# A nanobody on a bacterial peptidylprolyl isomerase, one edit at a time

The target is a peptidylprolyl isomerase from a *Winogradskyella* species, possibly a single domain of it. Enzymes of this family speed the cis-trans flip of the peptide bond before proline. The binder is a nanobody. Every structure and every outcome here is a model's prediction; nothing has been measured in a laboratory.

Target sequence: MKYLLSIILIVSIPFVTNAQDKAEEISPQLIEANANDITSEYNKKLFLTGVQLPLFKKKVSEFLYKAEGIKNSLSGKEKLDALYLLQTEEAKYMQDILTQTQYRQYLKLRSNIQPLERS

Starting binder: QVQLQESGGGLVQAGDSLRLSCAASGRLSSTNIMGWFRQAPGKEREFVAASGRKTYYADSVKGRFTISRNNAKNTVYLQMNSLKPEDTAVYYCVAALFPSSGGGSGYSSQQYWGQGTQVTVSS

This is the structural model for those sequences.
């Protein structure tokens, strides 16, 4: 429980959360903003083509939505295992989008741009 | 925990400008997203603008609104130009925290909302 504690306004904004408590869901538009930010960081090194860029961003976005679901429903080792498998699945799709040279660079950049959470 | 405090709302005429500010207390990093949503009477809350590493806007405000951010002050601004009666709403500041690294972070992603500030645009 908690709280409640942030300032609440005329429109009742649900609030709640912590790792020990609970997390409020992130608005889809802010997840999409984050997906765009992540894609932009990769693009600095990968130089994605006009065809690759929207496909790459779409997969980043799909990963982020799925990762939020995992973070909201699992904890501890189960969460980390699920996130690792999700990251592996994302990489398989990126391999279909990227050239081999881009894919190798993607794998090297991944730990800095999209680090896995630790418990 | 993060608390958000909006300021700068008010009553103006169509065509006027306003600048909203939102200061965050608590710990934010430059990889967090800050932004604005708004809610008009009888309508659902809608996205306005967001600032992360880049800026993002709803189609209805592109070219008229500008979001900017001072990371040293944990403050986000919304410059609203060429205001229309349709922009009348309570404007809410938001911050979305995405844990960035696996080294030591135990928190899930979280979103915080401010109290809101009223913007009223008369014709």
């Amino acid at each position: 429980m908690k709280y409640l504690l942030s300032i609440i306004l005329i429109v009742s904004i649900p609030f709640v959360t912590n790792a020990q408590d609970k997390a409020e869901e992130i608005s889809p538009q802010l997840i999409e903003a984050n997906a765009n930010d992540i894609t932009s960081e990769y693009n600095k090194k990968l130089f994605l083509t006009g065809v690759q860029l929207p496909l790459f961003k779409k997969k980043v976005s799909e990963f982020l939505y799925k990762a939020e679901g995992i973070k909201n429903s699992l904890s501890g080792k189960e969460k980390l295992d699920a996130l690792y498998l999700l990251q592996t699945e994302e990489a398989k799709y990126m391999q279909d989008i990227l050239t081999q040279t881009q894919y190798r660079q993607y794998l090297k950049l991944r730990s800095n741009i999209q680090p896995l959470e630790r418990s | 925990q993060v608390q958000l405090q909006e300021s700068g709302g008010g009553l103006v005429q169509a065509g006027d400008s306003l600048r909203l500010s939102c200061a965050a207390s608590g710990r934010l990093s430059s990889t967090n997203i800050m932004g604005w949503f708004r809610q008009a009477p009888g309508k659902e809350r809608e996205f306005v603008a967001a600032s992360g590493r880049k800026t993002y806007y709803a189609d209805s405000v592109k070219g008229r609104f500008t979001i900017s951010r001072n990371n040293a002050k944990n403050t986000v601004y919304l410059q609203m130009n060429s205001l229309k009666p349709e922009d009348t709403a309570v404007y809410y500041c938001v911050a979305a925290l995405f844990p960035s690294s696996g080294g030591g972070s135990g928190y899930s992603s979280q979103q915080y909302w401010g109290q809101g500030t009223q913007v009223t645009v008369s014709s």

Residues are numbered sequentially along each chain as shown, not by an antibody scheme.

## The site

The nanobody sits on the target's stretch from Ala23 to Glu41, mostly helical, with Glu68 and Lys71 on a neighbouring helix and the tail around Gln114 to Arg118 close by. The surface is mixed. Leu30 and Ile26 are greasy, Asp37, Glu41 and Glu68 are acidic, and Asn34 and Asn36 are polar.

In the starting design, the binder's CDR1 residue Ile33 packs against Ala33 and Asn34 of the target. Its framework residues Phe37 and Phe47 cover Gln29, with Phe37 also reaching Ser27 and Leu30. CDR2 faces Asp37 and Glu41, and CDR3 runs over Ile26, Leu30 and Glu68.

## Tyr56 in CDR2 and Ser109 in CDR3

Step 1 is Y56R. The binder's Tyr56 packs on the target's Ala33, Asn36 and Asp37, and its side chain hydrogen-bonds to Asp37 and to the backbone of Ala33 and Asp37. Per the model, Y56R probably lowers affinity for the target by a large margin, so the starting design stays the best design so far. No trustworthy placement emerges for Arg56. Its positive charge might seem suited to Asp37, but it lacks tyrosine's aromatic ring, which may be what the spot needs.

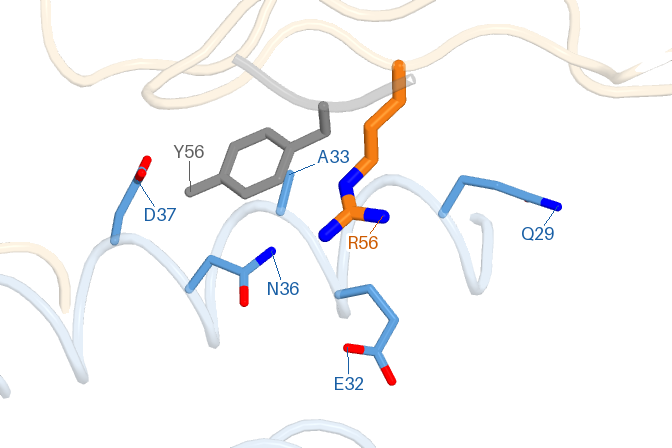
Close-up of Y56R near the target's Ala33, Asn36 and Asp37, with the old side chain in gray, the new one in orange and target residues in blue. Here and below, any dashes link polar atoms that lie close in one sampled model; the text follows the consensus of the predictions, so the two can differ.

Step 2 is S109T. The binder's Ser109, in CDR3, packs on Ile26 and hydrogen-bonds to Glu68 of the target. S109T is predicted to weaken binding greatly, and the starting design is kept. The model finds no reliable pose for the variant, so there are no contacts to explain why one added methyl group costs so much.

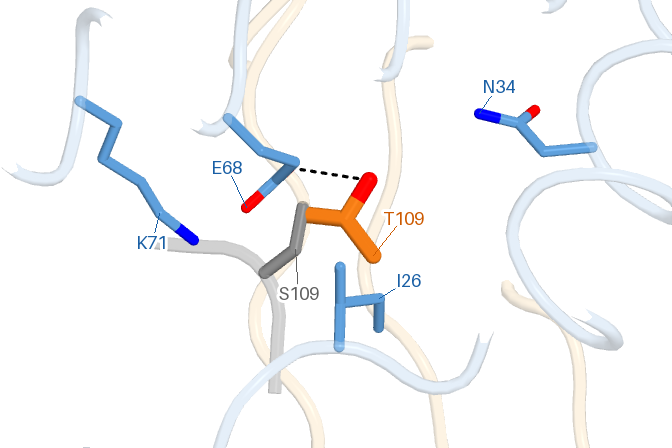
Close-up of S109T near the target's Ile26, Asn34, Glu68 and Lys71.

Step 3 is Y56K, at the tyrosine that packs and hydrogen-bonds around Asp37. One would expect the Y56K variant, compared with the best design so far, to bind the target far more weakly, and it is set aside. Again the model commits to no pose. Lysine, like arginine, offers charge without a ring, which fits the same inference as in step 1.

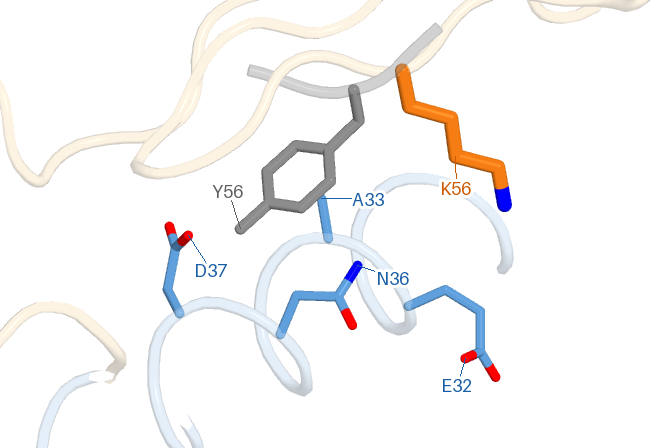
Close-up of Y56K near the target's Ala33, Asn36 and Asp37.

## The tip of CDR3

Step 4 is G102Y. The binder's Gly102, at the tip of CDR3, has only a glancing contact with the target's Arg118. G102Y in the binder is expected to raise affinity for the target, and it becomes the best design so far. The binder shifts in its modelled pose, and Tyr102 packs on Ala67, Leu83, Leu86, Gln87, Gln114 and Leu116, with a hydrogen bond to Glu90. Nearby, Ser101 now packs on Gln114, and Ser108 hydrogen-bonds to the backbone of Lys71. A large aromatic side chain probably gains by covering greasy surface that glycine leaves bare.

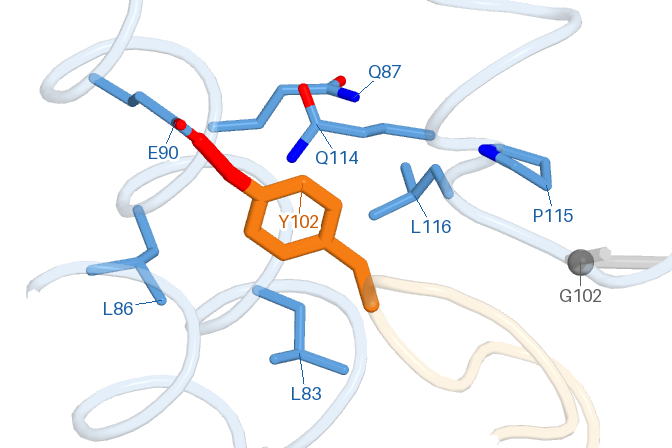
Close-up of G102Y, the old binder laid onto the new pose, near the target's Leu83, Leu86, Glu90, Gln114 and Leu116.

## CDR2 beside Asp37, and the neighbouring loops

Step 5 is R53P. The binder's Arg53 packs on Asp37 and Glu41, forms a salt bridge with Glu41, and hydrogen-bonds to Asp37 through its backbone. Per the model, R53P probably lowers affinity for the target, and the G102Y design stands. Pro53 still packs on Asp37, but the backbone hydrogen bonds to Asp37 from positions 53 and 54 both vanish, as does the one from Ser108 to Lys71. Proline is rigid and poor at backbone hydrogen bonding, a likely reason for the loss.

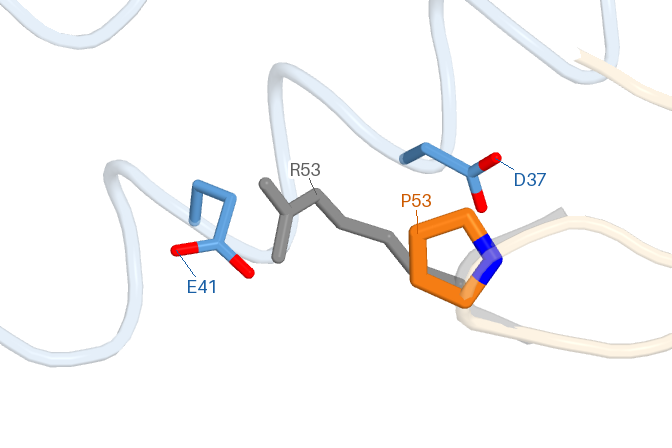
Close-up of R53P near the target's Asp37 and Glu41.

Step 6 combines I33Y, Y102G and Y112R. Ile33 packs on the target's Ala33 and Asn34, Tyr102 makes the broad contact described in step 4, and Tyr112 only grazes Ala23. The trio is predicted to weaken binding greatly, so nothing is carried forward. The model has no confident placement for it. Returning position 102 to glycine gives up the ring added in step 4, but the shares of the three edits can't be separated.

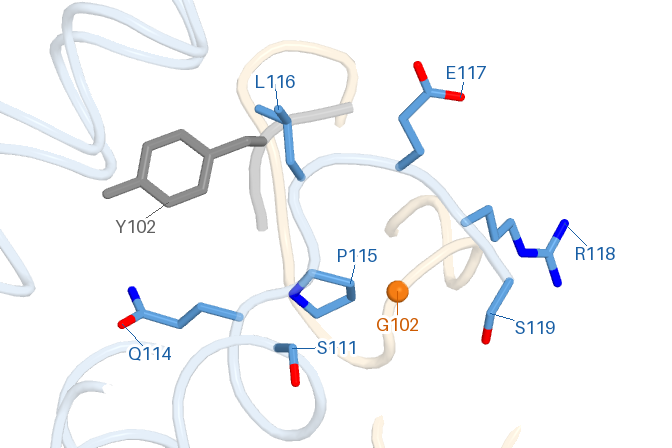
Close-up of Y102G, the variant laid onto the earlier design's pose, near the target's Gln114, Pro115, Leu116 and Arg118.

Step 7 is Y112N, at the CDR3 tyrosine that brushes Ala23. One would expect the Y112N variant, compared with the best design so far, to bind the target far more weakly, and it is dropped. Asn112 makes no lasting contact, while Phe98 gains packing on Leu30 and Ile31, and Gln111 on Leu30. These contacts don't account for the size of the loss.

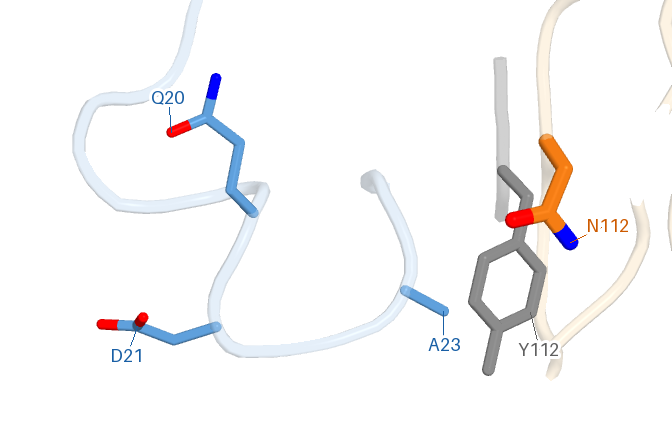
Close-up of Y112N near the target's Gln20, Asp21 and Ala23.

Step 8 is G52Y. Gly52, in CDR2, lies next to Asp37 and hardly contacts it. G52Y in the binder is expected to lower affinity for the target sharply, and the glycine stays. On paper the contacts look richer: Tyr52 packs on Asp37, Arg53 forms a salt bridge with Asp37, and Lys54 hydrogen-bonds to Ser40. Only Ser108's bond to Lys71 is lost. A bulky side chain may strain a loop that had glycine there, though the contacts don't show it.

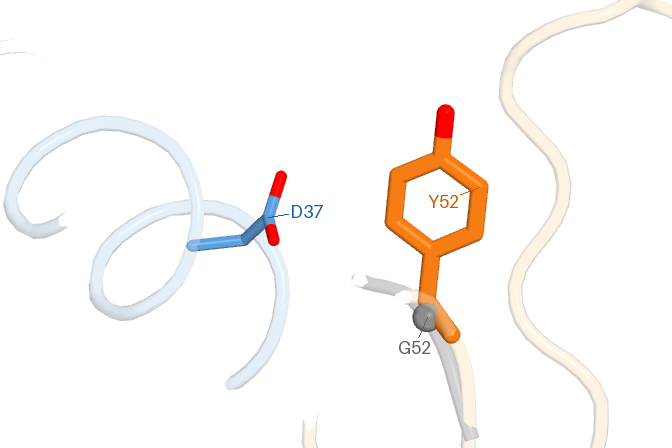
Close-up of G52Y beside the target's Asp37.

Step 9 combines Y56E, Y102R and S109K. Tyr56 holds Ala33, Asn36 and Asp37, Tyr102 covers the greasy patch near the tail, and Ser109 packs on Ile26 and hydrogen-bonds to Glu68 and Lys71. Per the model, this set probably lowers affinity for the target by a wide margin, and the best design so far is unchanged. The pose moves. Glu56 keeps Ala33 and a hydrogen bond to Asn36 but loses Asp37, Arg102 finds no stable partner, and Lys109 has only slight contacts. Glutamate beside Asp37 puts like charges together, a plausible part of the problem, but the edits can't be judged singly.

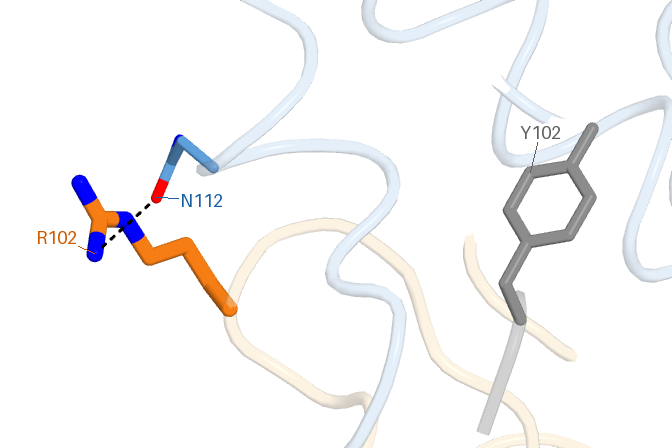
Close-up of Y102R, the old binder laid onto the new pose, near the target's Asn112.

Step 10 is Q111T. Gln111, in CDR3, packs on Ile26, its side chain hydrogen-bonds to Ser27 and to that residue's backbone, and its own backbone pairs with that of Glu24. Q111T is predicted to weaken binding greatly, so the glutamine remains. The model offers no dependable pose. Threonine is shorter and lacks the amide group, so it probably can't replace those hydrogen bonds.

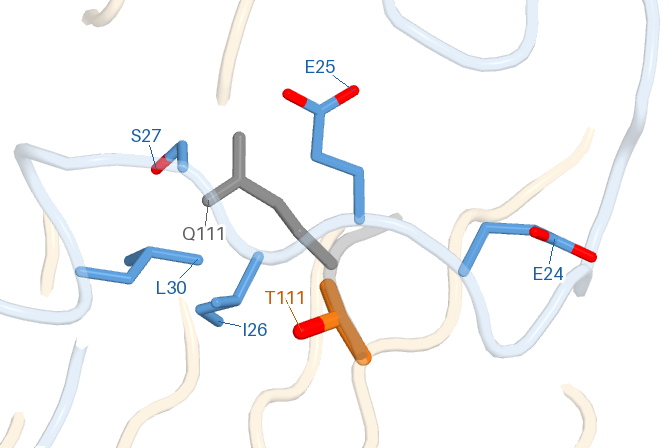
Close-up of Q111T near the target's Glu24, Ile26, Ser27 and Leu30.

## Position 53 and the CDR3 tip, revisited

Step 11 is R53L, which removes the charge that pairs with Glu41. One would expect the R53L variant, compared with the best design so far, to bind the target about as tightly. With no clear gain, it isn't carried forward. Leu53 keeps the backbone hydrogen bond to Asp37 and the packing on Asp37 and Glu41, while Tyr102 loses its contact with Leu116. The salt bridge therefore seems to add little, and the backbone bond that proline lost may matter more.

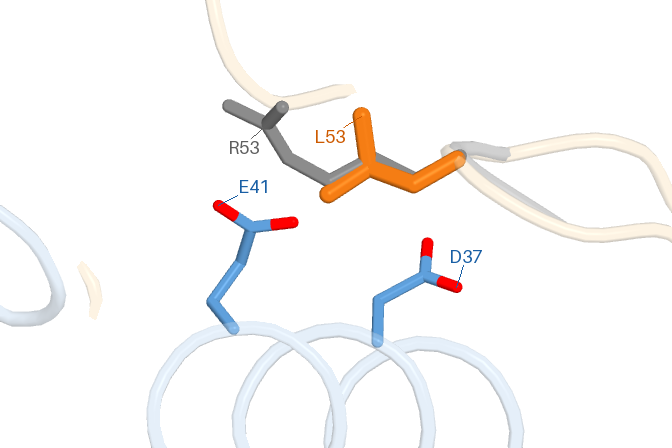
Close-up of R53L near the target's Asp37 and Glu41.

Step 12 combines I33F, K54H and S101M. Ile33 packs on Ala33 and Asn34, Lys54 hydrogen-bonds to Asp37 through its backbone, and Ser101 packs on Gln114. Together these edits in the binder are expected to lower affinity for the target, and they are left out. Phe33 adds packing on Asp37, His54 swaps its Asp37 bond for one to Ser40, and Met101 makes only light contacts. Phe37, Val94 and Ala96 all lose their packing on Leu30, which may explain the drop, whichever edit causes it.

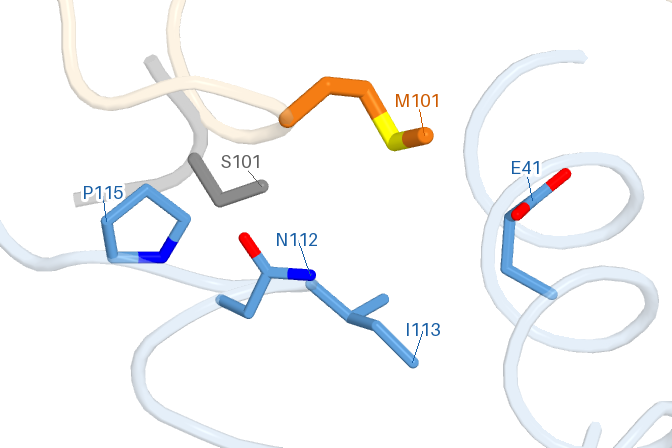
Close-up of S101M, the old binder laid onto the new pose, near the target's Asn112, Ile113 and Pro115.

Step 13 combines Y102F, S108K and S109N. Tyr102 packs around Leu83 and Gln114, Ser108 hydrogen-bonds to the backbone of Lys71, and Ser109 holds Ile26, Glu68 and Lys71. Per the model, the set probably leaves affinity for the target about where it was, and the G102Y design remains the reference. Phe102 packs on Phe63, Leu64 and Gln114, and Asn109 keeps its predecessor's partners, while Lys108 makes no steady contact. An aromatic ring at 102 seems to serve with or without the hydroxyl. Asn109 is larger than threonine, so size alone doesn't explain step 2.

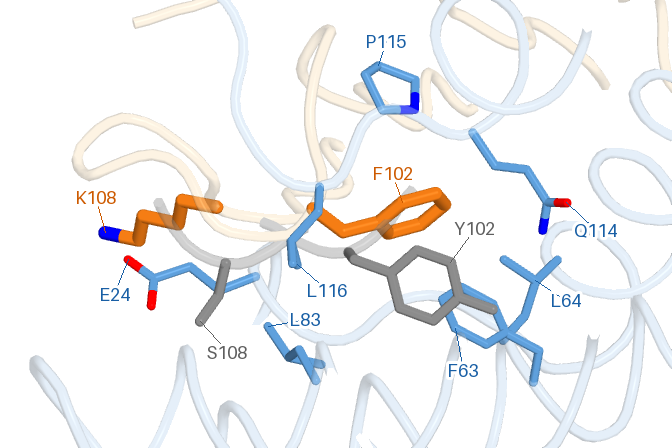
Close-up of Y102F and S108K near the target's Phe63, Leu64, Gln114 and Leu116.

Step 14 combines S101V, G103S and S109G. Ser101 packs on Gln114, Gly103 lightly touches Lys71, Lys79, Leu83 and Leu116, and Ser109 bonds to Glu68 and Lys71. The combination is predicted to weaken binding, and none of it is kept. Val101 packs on Ala67 and Leu83, but Gly109 has no side chain to hydrogen-bond with and only skims Ile26 and Glu68. That loss may contribute, though the three edits arrive together.

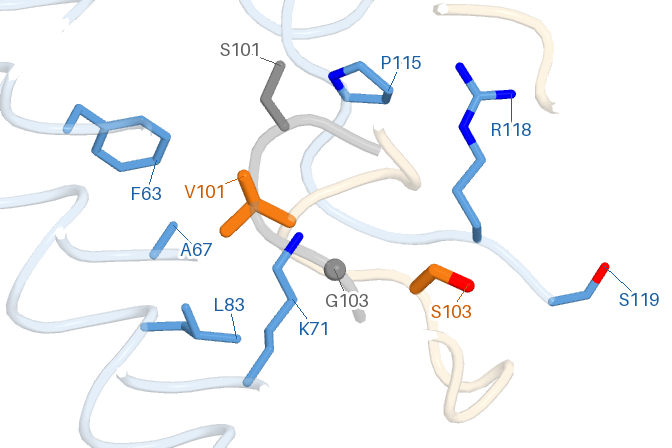
Close-up of S101V and G103S near the target's Ala67, Leu83, Pro115 and Arg118.

## CDR1 and CDR2 together

Step 15 combines T31R, R53L and K54N. Thr31, in CDR1, barely meets Asn34, Arg53 pairs with Glu41, and Lys54 reaches Asp37 through its backbone. One would expect this variant, compared with the best design so far, to bind the target more tightly, and it takes over that place. Arg31 packs on Asn34, forms a salt bridge with Glu41 and hydrogen-bonds to the backbone of Ile113. Leu53 keeps its earlier contacts, and Asn54 adds side-chain hydrogen bonds to Asp37 and Ser40. Since R53L alone changes little, the gain probably involves T31R, K54N or the combination, but no variant separates them.

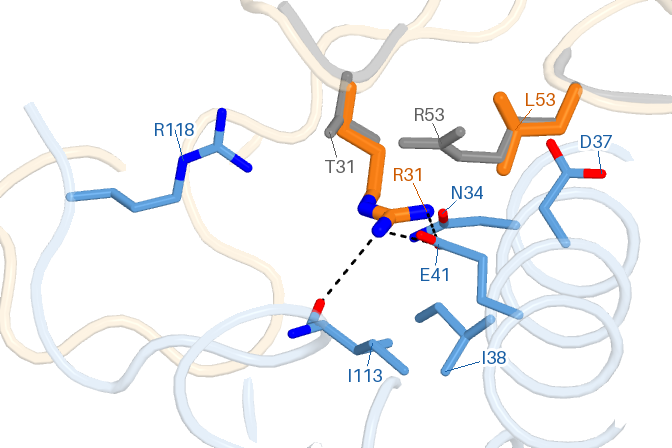
Close-up of R53L and T31R near the target's Asn34, Asp37, Glu41 and Ile113.

## The finished interface

The best design overall carries T31R, R53L, K54N and G102Y, and its predicted advantage over the start is large.

Final binder: QVQLQESGGGLVQAGDSLRLSCAASGRLSSRNIMGWFRQAPGKEREFVAASGLNTYYADSVKGRFTISRNNAKNTVYLQMNSLKPEDTAVYYCVAALFPSSYGGSGYSSQQYWGQGTQVTVSS

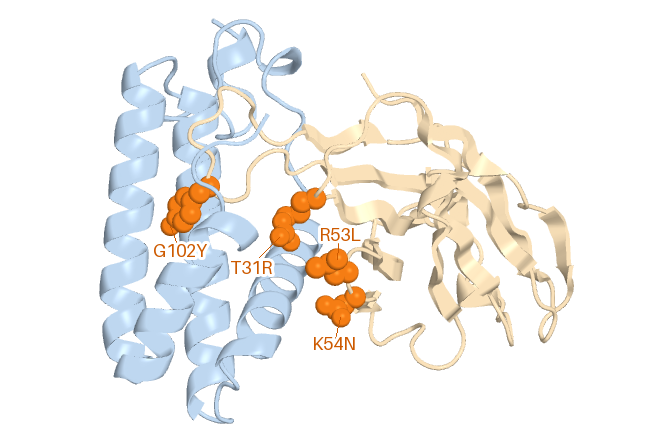
The whole final complex, target in pale blue and binder in pale orange, with side chains that differ from the start shown as orange spheres.

## What this target wants from a binder

The predictions favor an aromatic, hydrogen-bonding side chain at position 56, against Ala33, Asn36 and Asp37. Arginine and lysine each fail there alone, so positive charge is no substitute for tyrosine, and glutamate appears only in a losing group.

They also favor a large aromatic residue at 102, facing the greasy patch and tail near Phe63 and Gln114. Tyrosine gains on its own, and phenylalanine holds up in company. Glycine and arginine there both belong to losing groups.

Around Asp37 and Glu41, position 53 accepts arginine or leucine but not proline, which suggests keeping the backbone contact. Arg31 and Asn54 look useful, with their separate shares unknown. Gly52 is best left small.

Along the Ile26 to Ser27 edge, Gln111 is worth keeping for its polar reach. Ser109 is a sound default: threonine does badly alone, while asparagine is tolerated alongside other edits. Tyr112 also deserves to stay, although its few contacts don't say why. At Ile33 and Ser101, replacements were modelled only in losing groups, so the predictions favor caution there, not a firm rule.